Substitutions in a minibinder against a Burkholderiales GNAT N-acetyltransferase

Target, a GNAT superfamily N-acetyltransferase or one domain of it: MQALHITPLGQRLDLLPLLQSWFEAEWPGHYGPDGRGDAAADLRAYAREGALPLGLVALRDGHPCGFAAIKTEPFASHPTLGPWAGAAVVPAALRRQGIGRALLLGLEAQARSLRLPRLFCATATSASLLERCGWQRIDSNASMAIFVKVIGPAS

Starting binder, 68 residues: MTRAEFYRELFKVPLEEFLDFLKSKGYSISGKPYSGFAPSDSALIMSRVKNISEEELIEKFEEFKKER

The predicted pose of the binder on its target:
């Protein structure tokens, strides 16, 4: 079986151009020329080590196959919640192969290492994955849901 | 409405109903762009509708609420 390795983005700065192309393809209105997002800037922020925000890259046989981040910028719909697991991308051809689960587990481990008490996530399409990974739904509508994962006691 | 009010109110409605309204007004609606977790509220909606500014999106949402 091909093992997935989860690596901080800060250790793989050579991947920034590729990940920028993934972000722009996945969220084209937001990261497009008329959108408010700046994928290169966001990814550079995610490349920090030992502090938030931070990003993780999934690698299979040395090839990048996914990305996810813990971010500090709040969702406007829920301004008192944070930090957020977000900015997750798995290329369409590689989805449904356990990469999303591996990234979530990696983010949880990073949150534990940073002594964060919990993580939040907003999703339109991944509620089942989050539930299977032990995240708890705390708000929803017919189109999307907000989840929390308690990371464990700070001490 | 303000940007913050818009995202709070948008959460209260099924997104697909608002997207259908936008389609009826001539906007191009993309499929769900996403495999995981979005980077922001803006990414959740702006990546679904082509050729619209956030300001215009908010104006259309106000129209949508009036017509419901």
């Amino acid at each position: 079986m091909q093992a997935l390795h989860i690596t901080p983005l800060g250790q793989r700065l050579d991947l920034l151009p590729l990940l920028q192309s993934w972000f722009e393809a996945e969220w084209p209105g937001h990261y497009g020329p008329d959108g408010r997002g700046d994928a290169a800037a966001d990814l550079r922020a995610y490349a920090r080590e030992g502090a938030l925000p931070l990003g993780l890259v999934a690698l299979r046989d040395g090839h990048p196959c996914g990305f996810a981040a813990i971010k500090t910028e709040p969702f406007a719909s829920h301004p008192t919640l944070g930090p957020w697991a977000g900015a997750a991308v798995v290329p369409a051809a590689l989805r449904r192969q356990g990469i999303g689960r591996a990234l979530l587990l990696g983010l949880e481990a990073q949150a534990r290492s940073l002594r964060l008490p919990r993580l939040f996530c907003a999703t339109a399409t991944s509620a089942s994955l989050l539930e299977r990974c032990g995240w708890q739904r705390i708000d929803s509508n017919a189109s999307m849901a907000i989840f929390v994962k308690v990371i464990g006691p700070a001490s | 409405m303000t940007r913050a009010e818009f995202y709070r109110e948008l959460f209260k409605v099924p997104l697909e109903e608002f997207l259908d309204f936008l389609k009826s007004k001539g906007y191009s609606i993309s499929g769900k762009p996403y495999s995981g977790f979005a980077p922001s509220d803006s990414a959740l909606i702006m990546s679904r509708v082509k050729n619209i500014s956030e300001e215009e999106l908010i104006e259309k949402f106000e129209e949508f609420k009036k017509e419901r």

The site is contacted mainly by three parts of the binder. Its first helix lies along the target's Ala76 to His78 and the region from Asp139 to Ile146. A binder loop pairs its backbone with target Ala87 and Ala88 and places Phe37 near target Leu104 and Cys121. The binder's third helix runs past target Trp27, Gly29 and His30. All structures and binding effects here are computed, and none is measured. The starting binder is the current lead until a variant outperforms it.

Step 1. As long as Lys12Glu is included, the binder is predicted to track the current lead closely. Neither side chain at this first-helix position keeps a steady contact with the target, which probably explains why reversing the charge matters so little. Farther away, the binder loop loses backbone hydrogen bonds to target Thr123 and Ala87 at no evident net cost. The substitution is not kept.

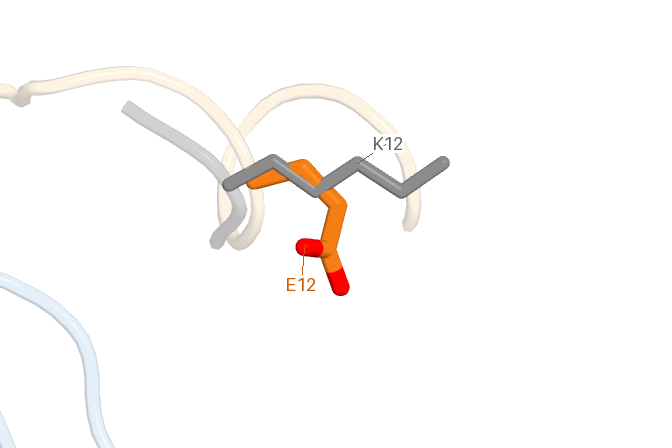
Lys12Glu, with the old side chain gray and the new one orange; target residues are blue in close-ups, but none is near enough to appear here. Dashes in these pictures mark polar contacts in a single prediction; a bond that most other predictions lack is treated as absent in the text.

Step 2. Predicted affinity after Tyr34Glu stands about level with that of the current lead. This loop residue gives up a backbone hydrogen bond to target Glu26 and forms a salt bridge with target Arg95, while binder Ala38 loses its pairing with target Ala87. The new charge pair may simply offset the losses. Tyr34 stays.

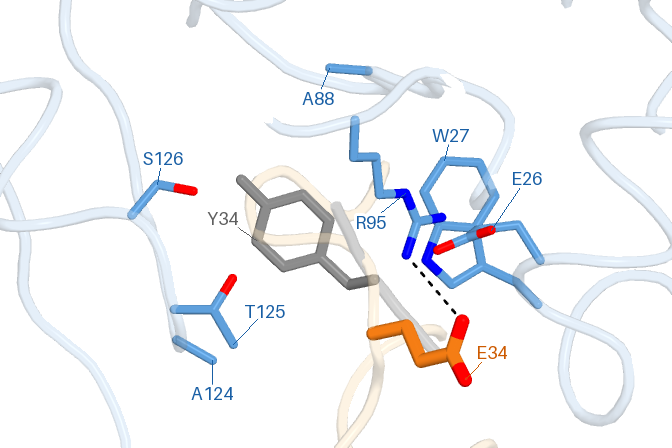
Tyr34Glu, with target Glu26, Trp27 and Arg95 among the residues drawn.

Step 3. Predicted consequence of Phe11Gln: weakened binding. From the first helix, the phenylalanine ring lies against target His78, Asp139, Ser140, Met144 and Ile146. Glutamine keeps His78 and Met144 and hydrogen-bonds to the target backbone at Ser143 and Met144, but lets go of the others. Polar bonds appear to be a poor exchange for a broad aromatic face here, and the lead is unchanged.

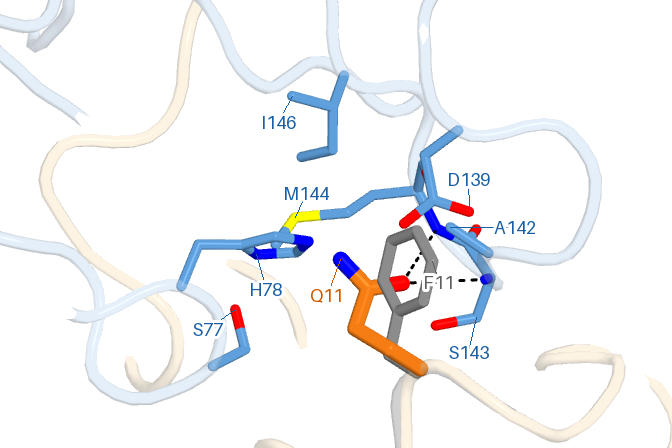
Phe11Gln beside target His78, Asp139, Ser143, Met144 and Ile146.

Step 4. The computed effect of Phe11Pro on binding is detrimental. The variant cannot be placed on the target with confidence, so its contacts cannot be read. Proline removes the aromatic ring and tends to disrupt a helix, and either could be responsible. It is dropped.

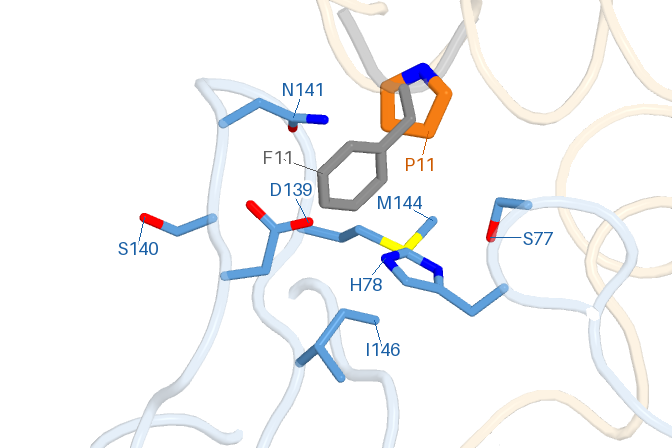
Phe11Pro, shown with target His78, Asp139, Met144 and Ile146.

Step 5. Pro33His with Ser47Phe: a worse binder, by prediction. Loop position 33 only grazes the target with either residue. In the third helix, phenylalanine meets target Trp27 as serine does, finding no new partner for its extra bulk. Binder Ser35 loses its backbone bond to target Glu26, while binder Tyr34 gains one to target Thr125. These modest shifts do not show which substitution is at fault, and neither is kept.

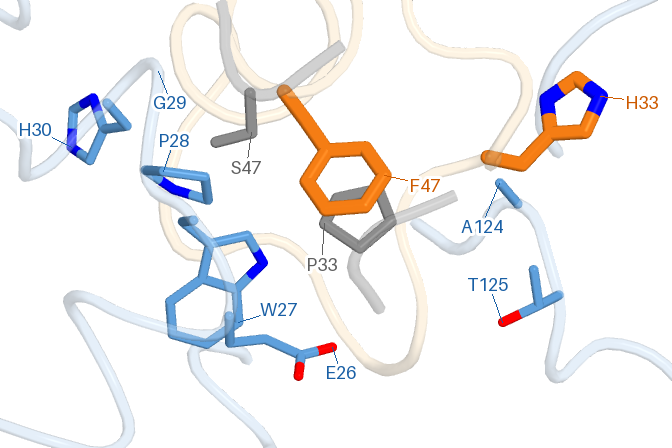
Ser47Phe and Pro33His near target Glu26, Trp27 and Thr125.

Step 6. Provided Gly36Thr is present, the binder's grip on the target is expected to stay much the same. This loop position hydrogen-bonds to target Thr123 through its backbone, which threonine does just as glycine does. The added side chain seems tolerated but makes no new contact, so the lead retains Gly36.

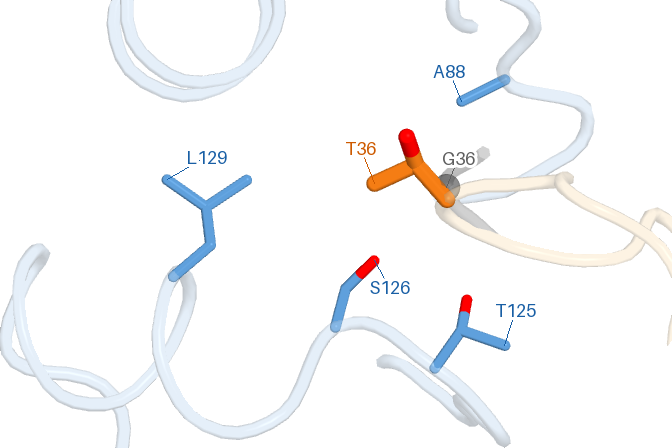
Gly36Thr among target Ala88, Thr125, Ser126 and Leu129.

Step 7. As long as Ser47Arg is included, the modelled binder stays close to the current lead. Arginine trades serine's contact with target Trp27 for a salt bridge and a hydrogen bond to target Glu26. Binder Ser35 meanwhile loses its own bond to Glu26, so the binder may only be swapping one way of holding that residue for another. Ser47 remains.

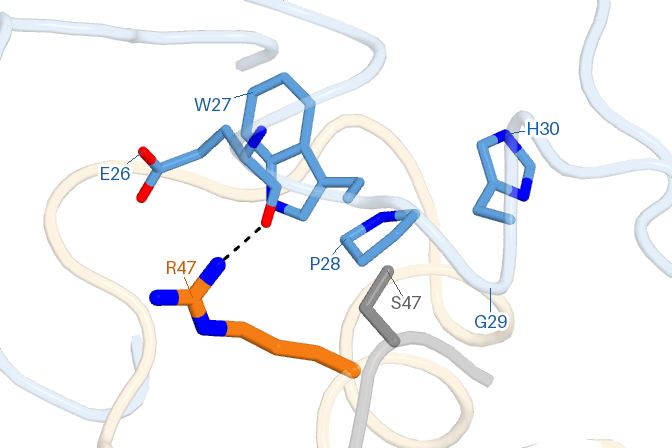
Ser47Arg next to target Glu26, Trp27 and His30.

Step 8. Predicted affinity after Tyr34Pro stands above that of the current lead. Proline rests against target Trp27, in place of the tyrosine's backbone bond to target Glu26, and binder Ala38 loses its pairing with target Ala87. Proline rings sit well on aromatic faces and also restrict the backbone. Either property could give a benefit that glutamate at this position does not. This variant becomes the current lead.

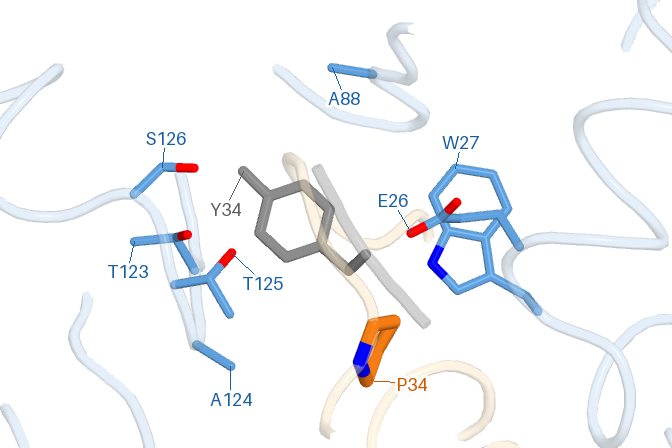
Tyr34Pro, with target Glu26, Trp27 and the stretch from Thr123 to Ser126.

Step 9. Predicted consequence of Arg3Glu with Pro39Asn: weakened binding. In the first helix, glutamate turns a like-charge encounter with target Arg36 into a salt bridge. In the loop, asparagine keeps proline's contacts with target Trp27, Ala87 and Lys71 and hydrogen-bonds to target Tyr31. Binder Phe37 slips away from target Thr123, but most of the changes look helpful, and the contacts do not explain the result. The pair is set aside.

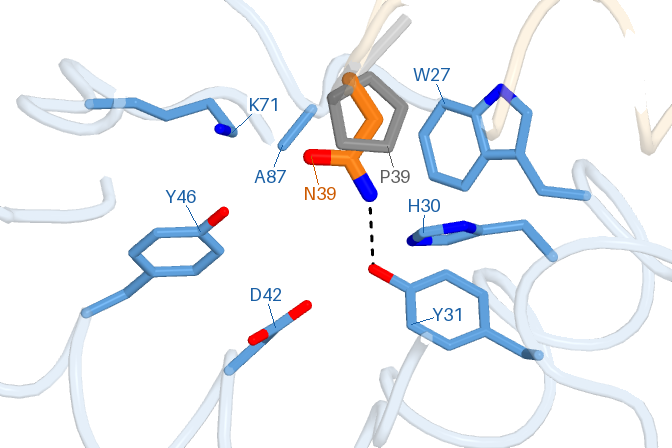
Pro39Asn among target Trp27, Tyr31, Lys71 and Ala87.

Step 10. The computed effect of Ala43Glu with Met46Tyr is detrimental. Both lie in the third helix. Alanine fits against target Trp27 and His30, whereas glutamate keeps only His30, and tyrosine merely brushes the target Gly29 that methionine lies against. Binder Pro34 also comes off Trp27. This face may have little room for a larger charged group or a rigid ring, though the two effects cannot be separated. Neither substitution is kept.

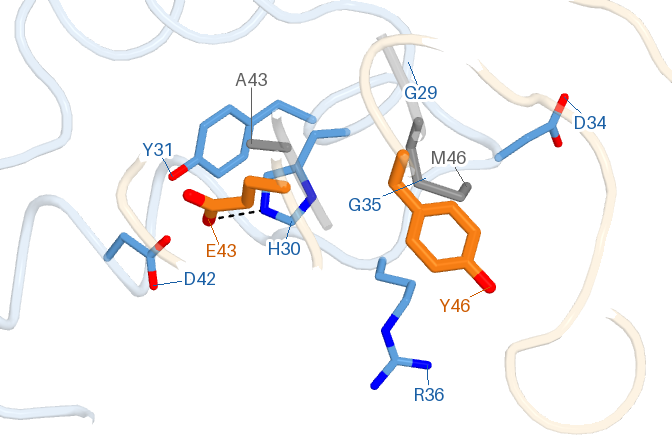
Ala43Glu and Met46Tyr facing target Gly29, His30 and Tyr31.

Step 11. Phe11Trp with Ser53Thr: a better binder, by prediction. Tryptophan preserves the phenylalanine's contacts, extends to target Ser77 and hydrogen-bonds to target Asp139. It offers a polar group while keeping the aromatic surface that glutamine lacks. Threonine, in a later loop, settles against target Asp34, which serine hardly reaches. The richer contacts point toward tryptophan, but neither substitution is tested alone. Both pass into the current lead.

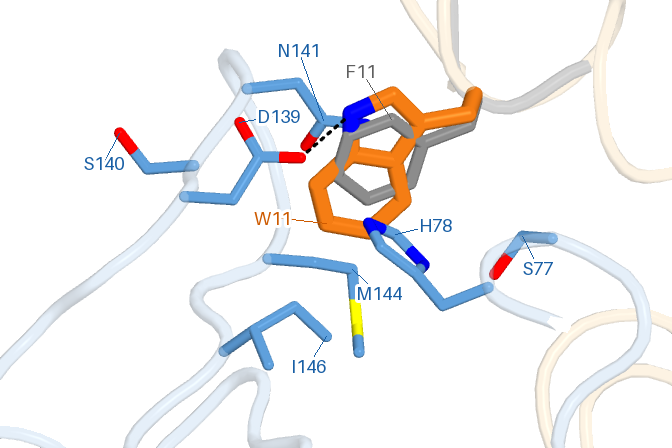
Phe11Trp against target Ser77, His78, Asp139, Met144 and Ile146.

Step 12. Provided Met46Phe is present, the binder's hold on the target is expected to loosen. The ring still touches target Gly29, but binder Pro33, Pro34 and Thr53 lose their contacts with target Ala124, Trp27 and Asp34, respectively. Flexible methionine may conform to this surface in a way that a rigid ring cannot, consistent with the tyrosine variant. Met46 stays.

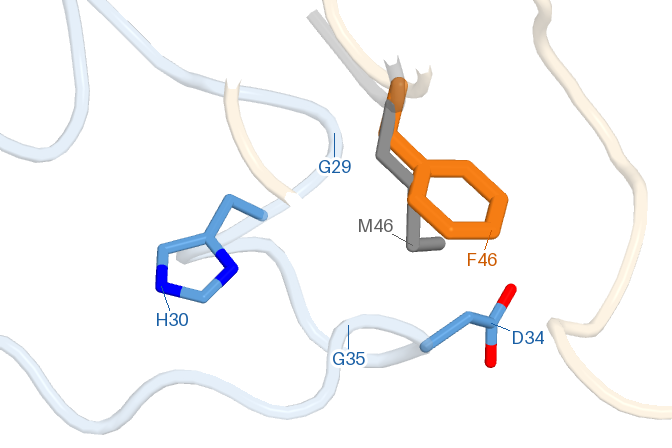
Met46Phe by target Gly29, His30, Asp34 and Gly35.

Step 13. As long as Met46Ser and Ile52Thr are included, the binder is predicted to underperform the current lead by a wide margin. Serine stays by target Gly29 and bonds to the backbone of target His30, while loop position 52 loses its faint contact with target Asp34. Binder Ser42 loses its hydrogen bond to His30, and binder Ala43 leaves target Trp27. Replacing two hydrophobic side chains with small polar ones may unsettle the third helix, though the share of each is unknown. Both are discarded.

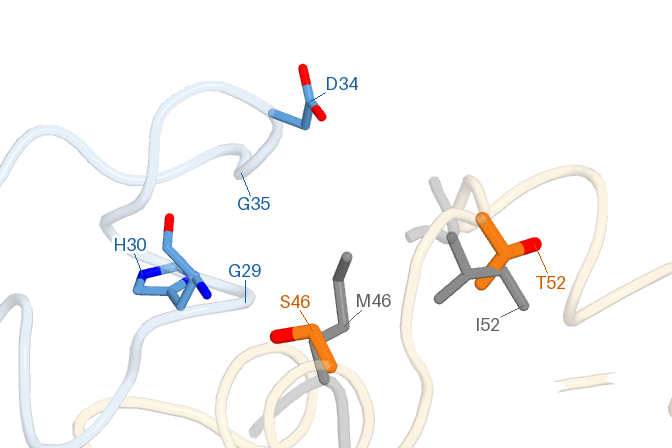
Met46Ser and Ile52Thr, with target Gly29, His30 and Asp34.

Step 14. Predicted affinity after Ser42Lys with Met46His stands far below that of the current lead. Both new third-helix side chains touch target His30, but the serine's hydrogen bond to it is gone. Binder Ala43 and Thr53 also part from target Trp27 and Asp34. Crowding around His30 is a plausible cause, and either substitution could contribute. The lead is unchanged.

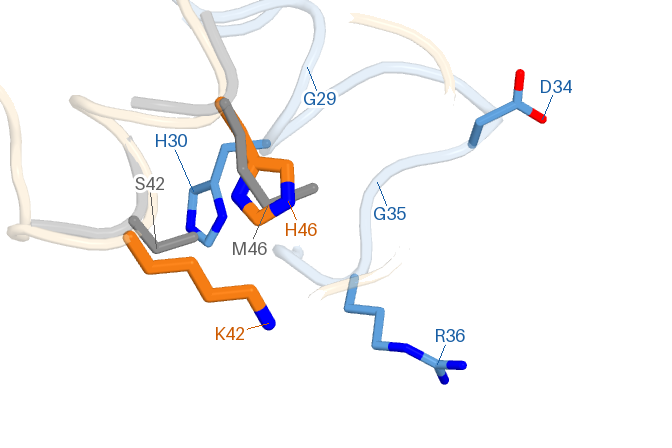
Met46His and Ser42Lys near target Gly29, His30 and Arg36.

Step 15. Predicted consequence of Phe37Tyr with Pro39Tyr: greatly weakened binding. Tyrosine at 37 remains in the largely nonpolar pocket by target Leu104 and Cys121, but loses target Thr123 and Leu130 and the backbone pairing with target Ala87 and Ala88. Tyrosine at 39 gains hydrogen bonds to target Asp42 and Tyr46. A hydroxyl in the pocket, extra bulk at 39, or both may pull the loop out of position. Neither is carried forward.

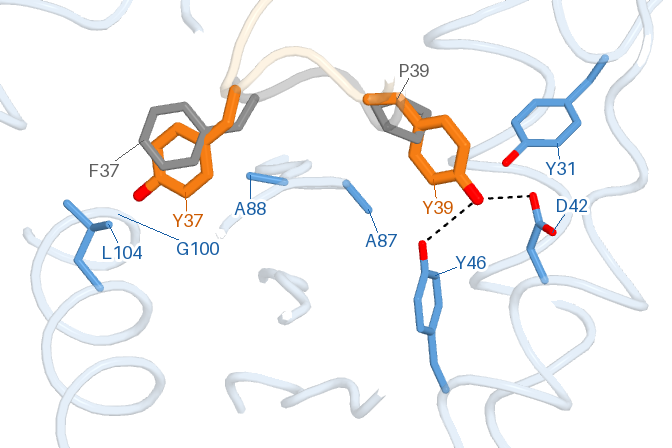
Phe37Tyr and Pro39Tyr among target Asp42, Tyr46, Ala87, Ala88 and Leu104.

Step 16. The computed effect of Pro39Asn with Leu44Met is favorable. Asparagine keeps contact with target Trp27 and Ala87 and adds side-chain hydrogen bonds to target Tyr31 and Lys71. Methionine, in the third helix, meets target Met144 as leucine does. Binder Phe37 shifts toward target Ala68 and Leu107. Asparagine also appears in the weaker variant of step 9, with a different partner, on an earlier lead and without the side-chain bond to Lys71. Its value may depend on context, and the gain can be assigned only to the pair. Both join the current lead.

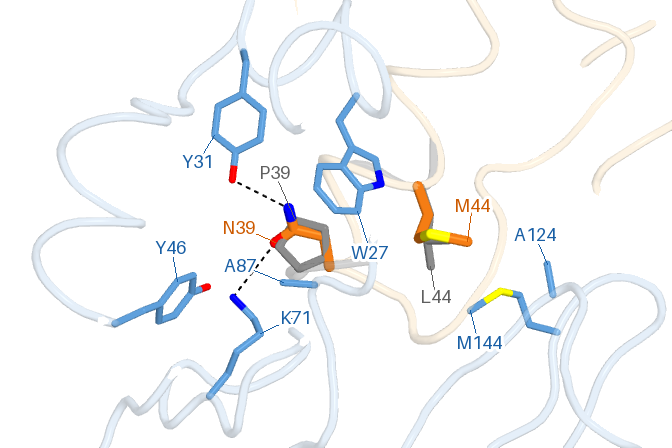
Pro39Asn and Leu44Met, with target Trp27, Tyr31, Lys71 and Met144.

Step 17. Ser42Tyr: a much worse binder, by prediction. Tyrosine leans on target His30 and bonds to the backbone of target Arg36, but forfeits the serine's hydrogen bond to His30. Binder Phe37 and Ala38 both lose their backbone pairing with target Ala87. Together with the lysine variant, this suggests that a long side chain here displaces the binder. Ser42 is retained.

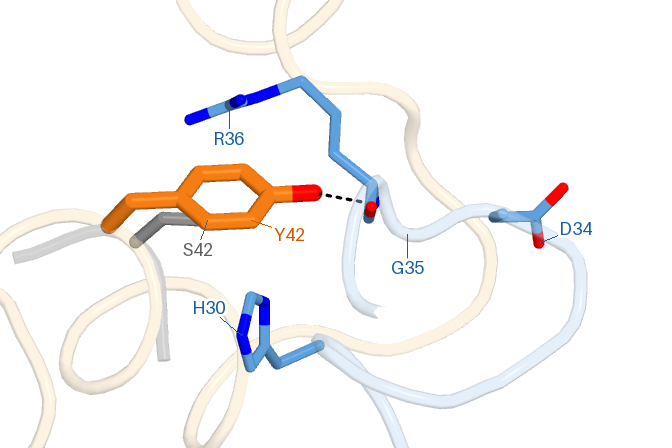
Ser42Tyr beside target His30, Asp34, Gly35 and Arg36.

Step 18. Provided Ala38Gly and Asp41Pro are present, the binder's hold is expected to loosen. In the loop, glycine keeps the backbone pairing with target Ala122 but loses that with Ala87, along with alanine's nonpolar contacts with target Phe75 and Ala122. In the third helix, proline touches target Phe75 and Met144 but cannot reproduce the aspartate's hydrogen bonds to target Ala76 and Ser77. Either loss could account for the result, and neither substitution is kept.

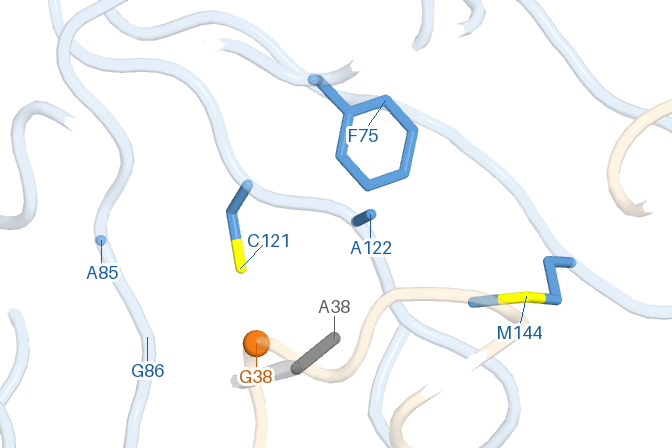
Ala38Gly among target Phe75, Gly86, Cys121 and Ala122.

The best design overall comes from step 16 and carries Phe11Trp, Tyr34Pro, Pro39Asn, Leu44Met and Ser53Thr. Its interface is modelled with confidence, and it is predicted to bind far better than the starting binder.

Final sequence: MTRAEFYRELWKVPLEEFLDFLKSKGYSISGKPPSGFANSDSAMIMSRVKNITEEELIEKFEEFKKER

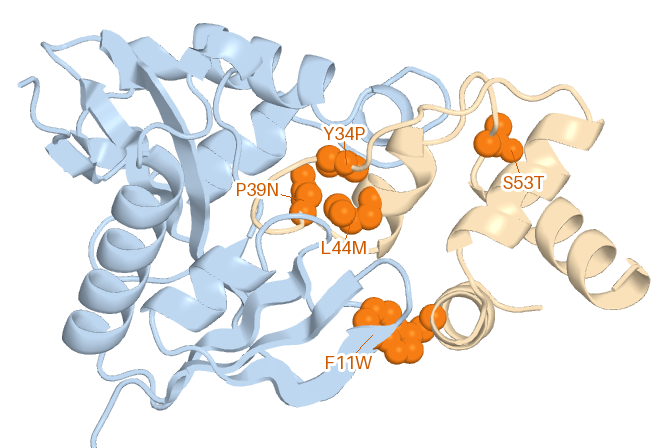
The whole final complex, with the target pale blue, the binder pale orange and the side chains that differ from the start as orange spheres.

Against this target, the predictions favor a large aromatic at binder position 11, with the best design's tryptophan covering target His78, Met144 and Ile146 and bonding to Asp139. They favor a binder loop with proline at 34 against target Trp27, phenylalanine at 37 in the pocket by target Leu104, and alanine at 38 pairing with the target backbone. In the third helix, they favor Asp41 bonding to target Ala76 and Ser77, small residues at 42 and 43 beside target His30, and flexible, nonpolar methionine at 46. Asn39, Met44 and Thr53 are supported only in combinations, as are the preferences at 37, 38, 41 and 43.

The predictions disfavor glutamine or proline at 11, bulk at 42, rings at 46, and tyrosines at 37 and 39 together. New salt bridges to target Arg95, Glu26 or Arg36 bring no predicted gain in the variants tried, so close fit and an intact loop backbone pairing look more useful here than added charge.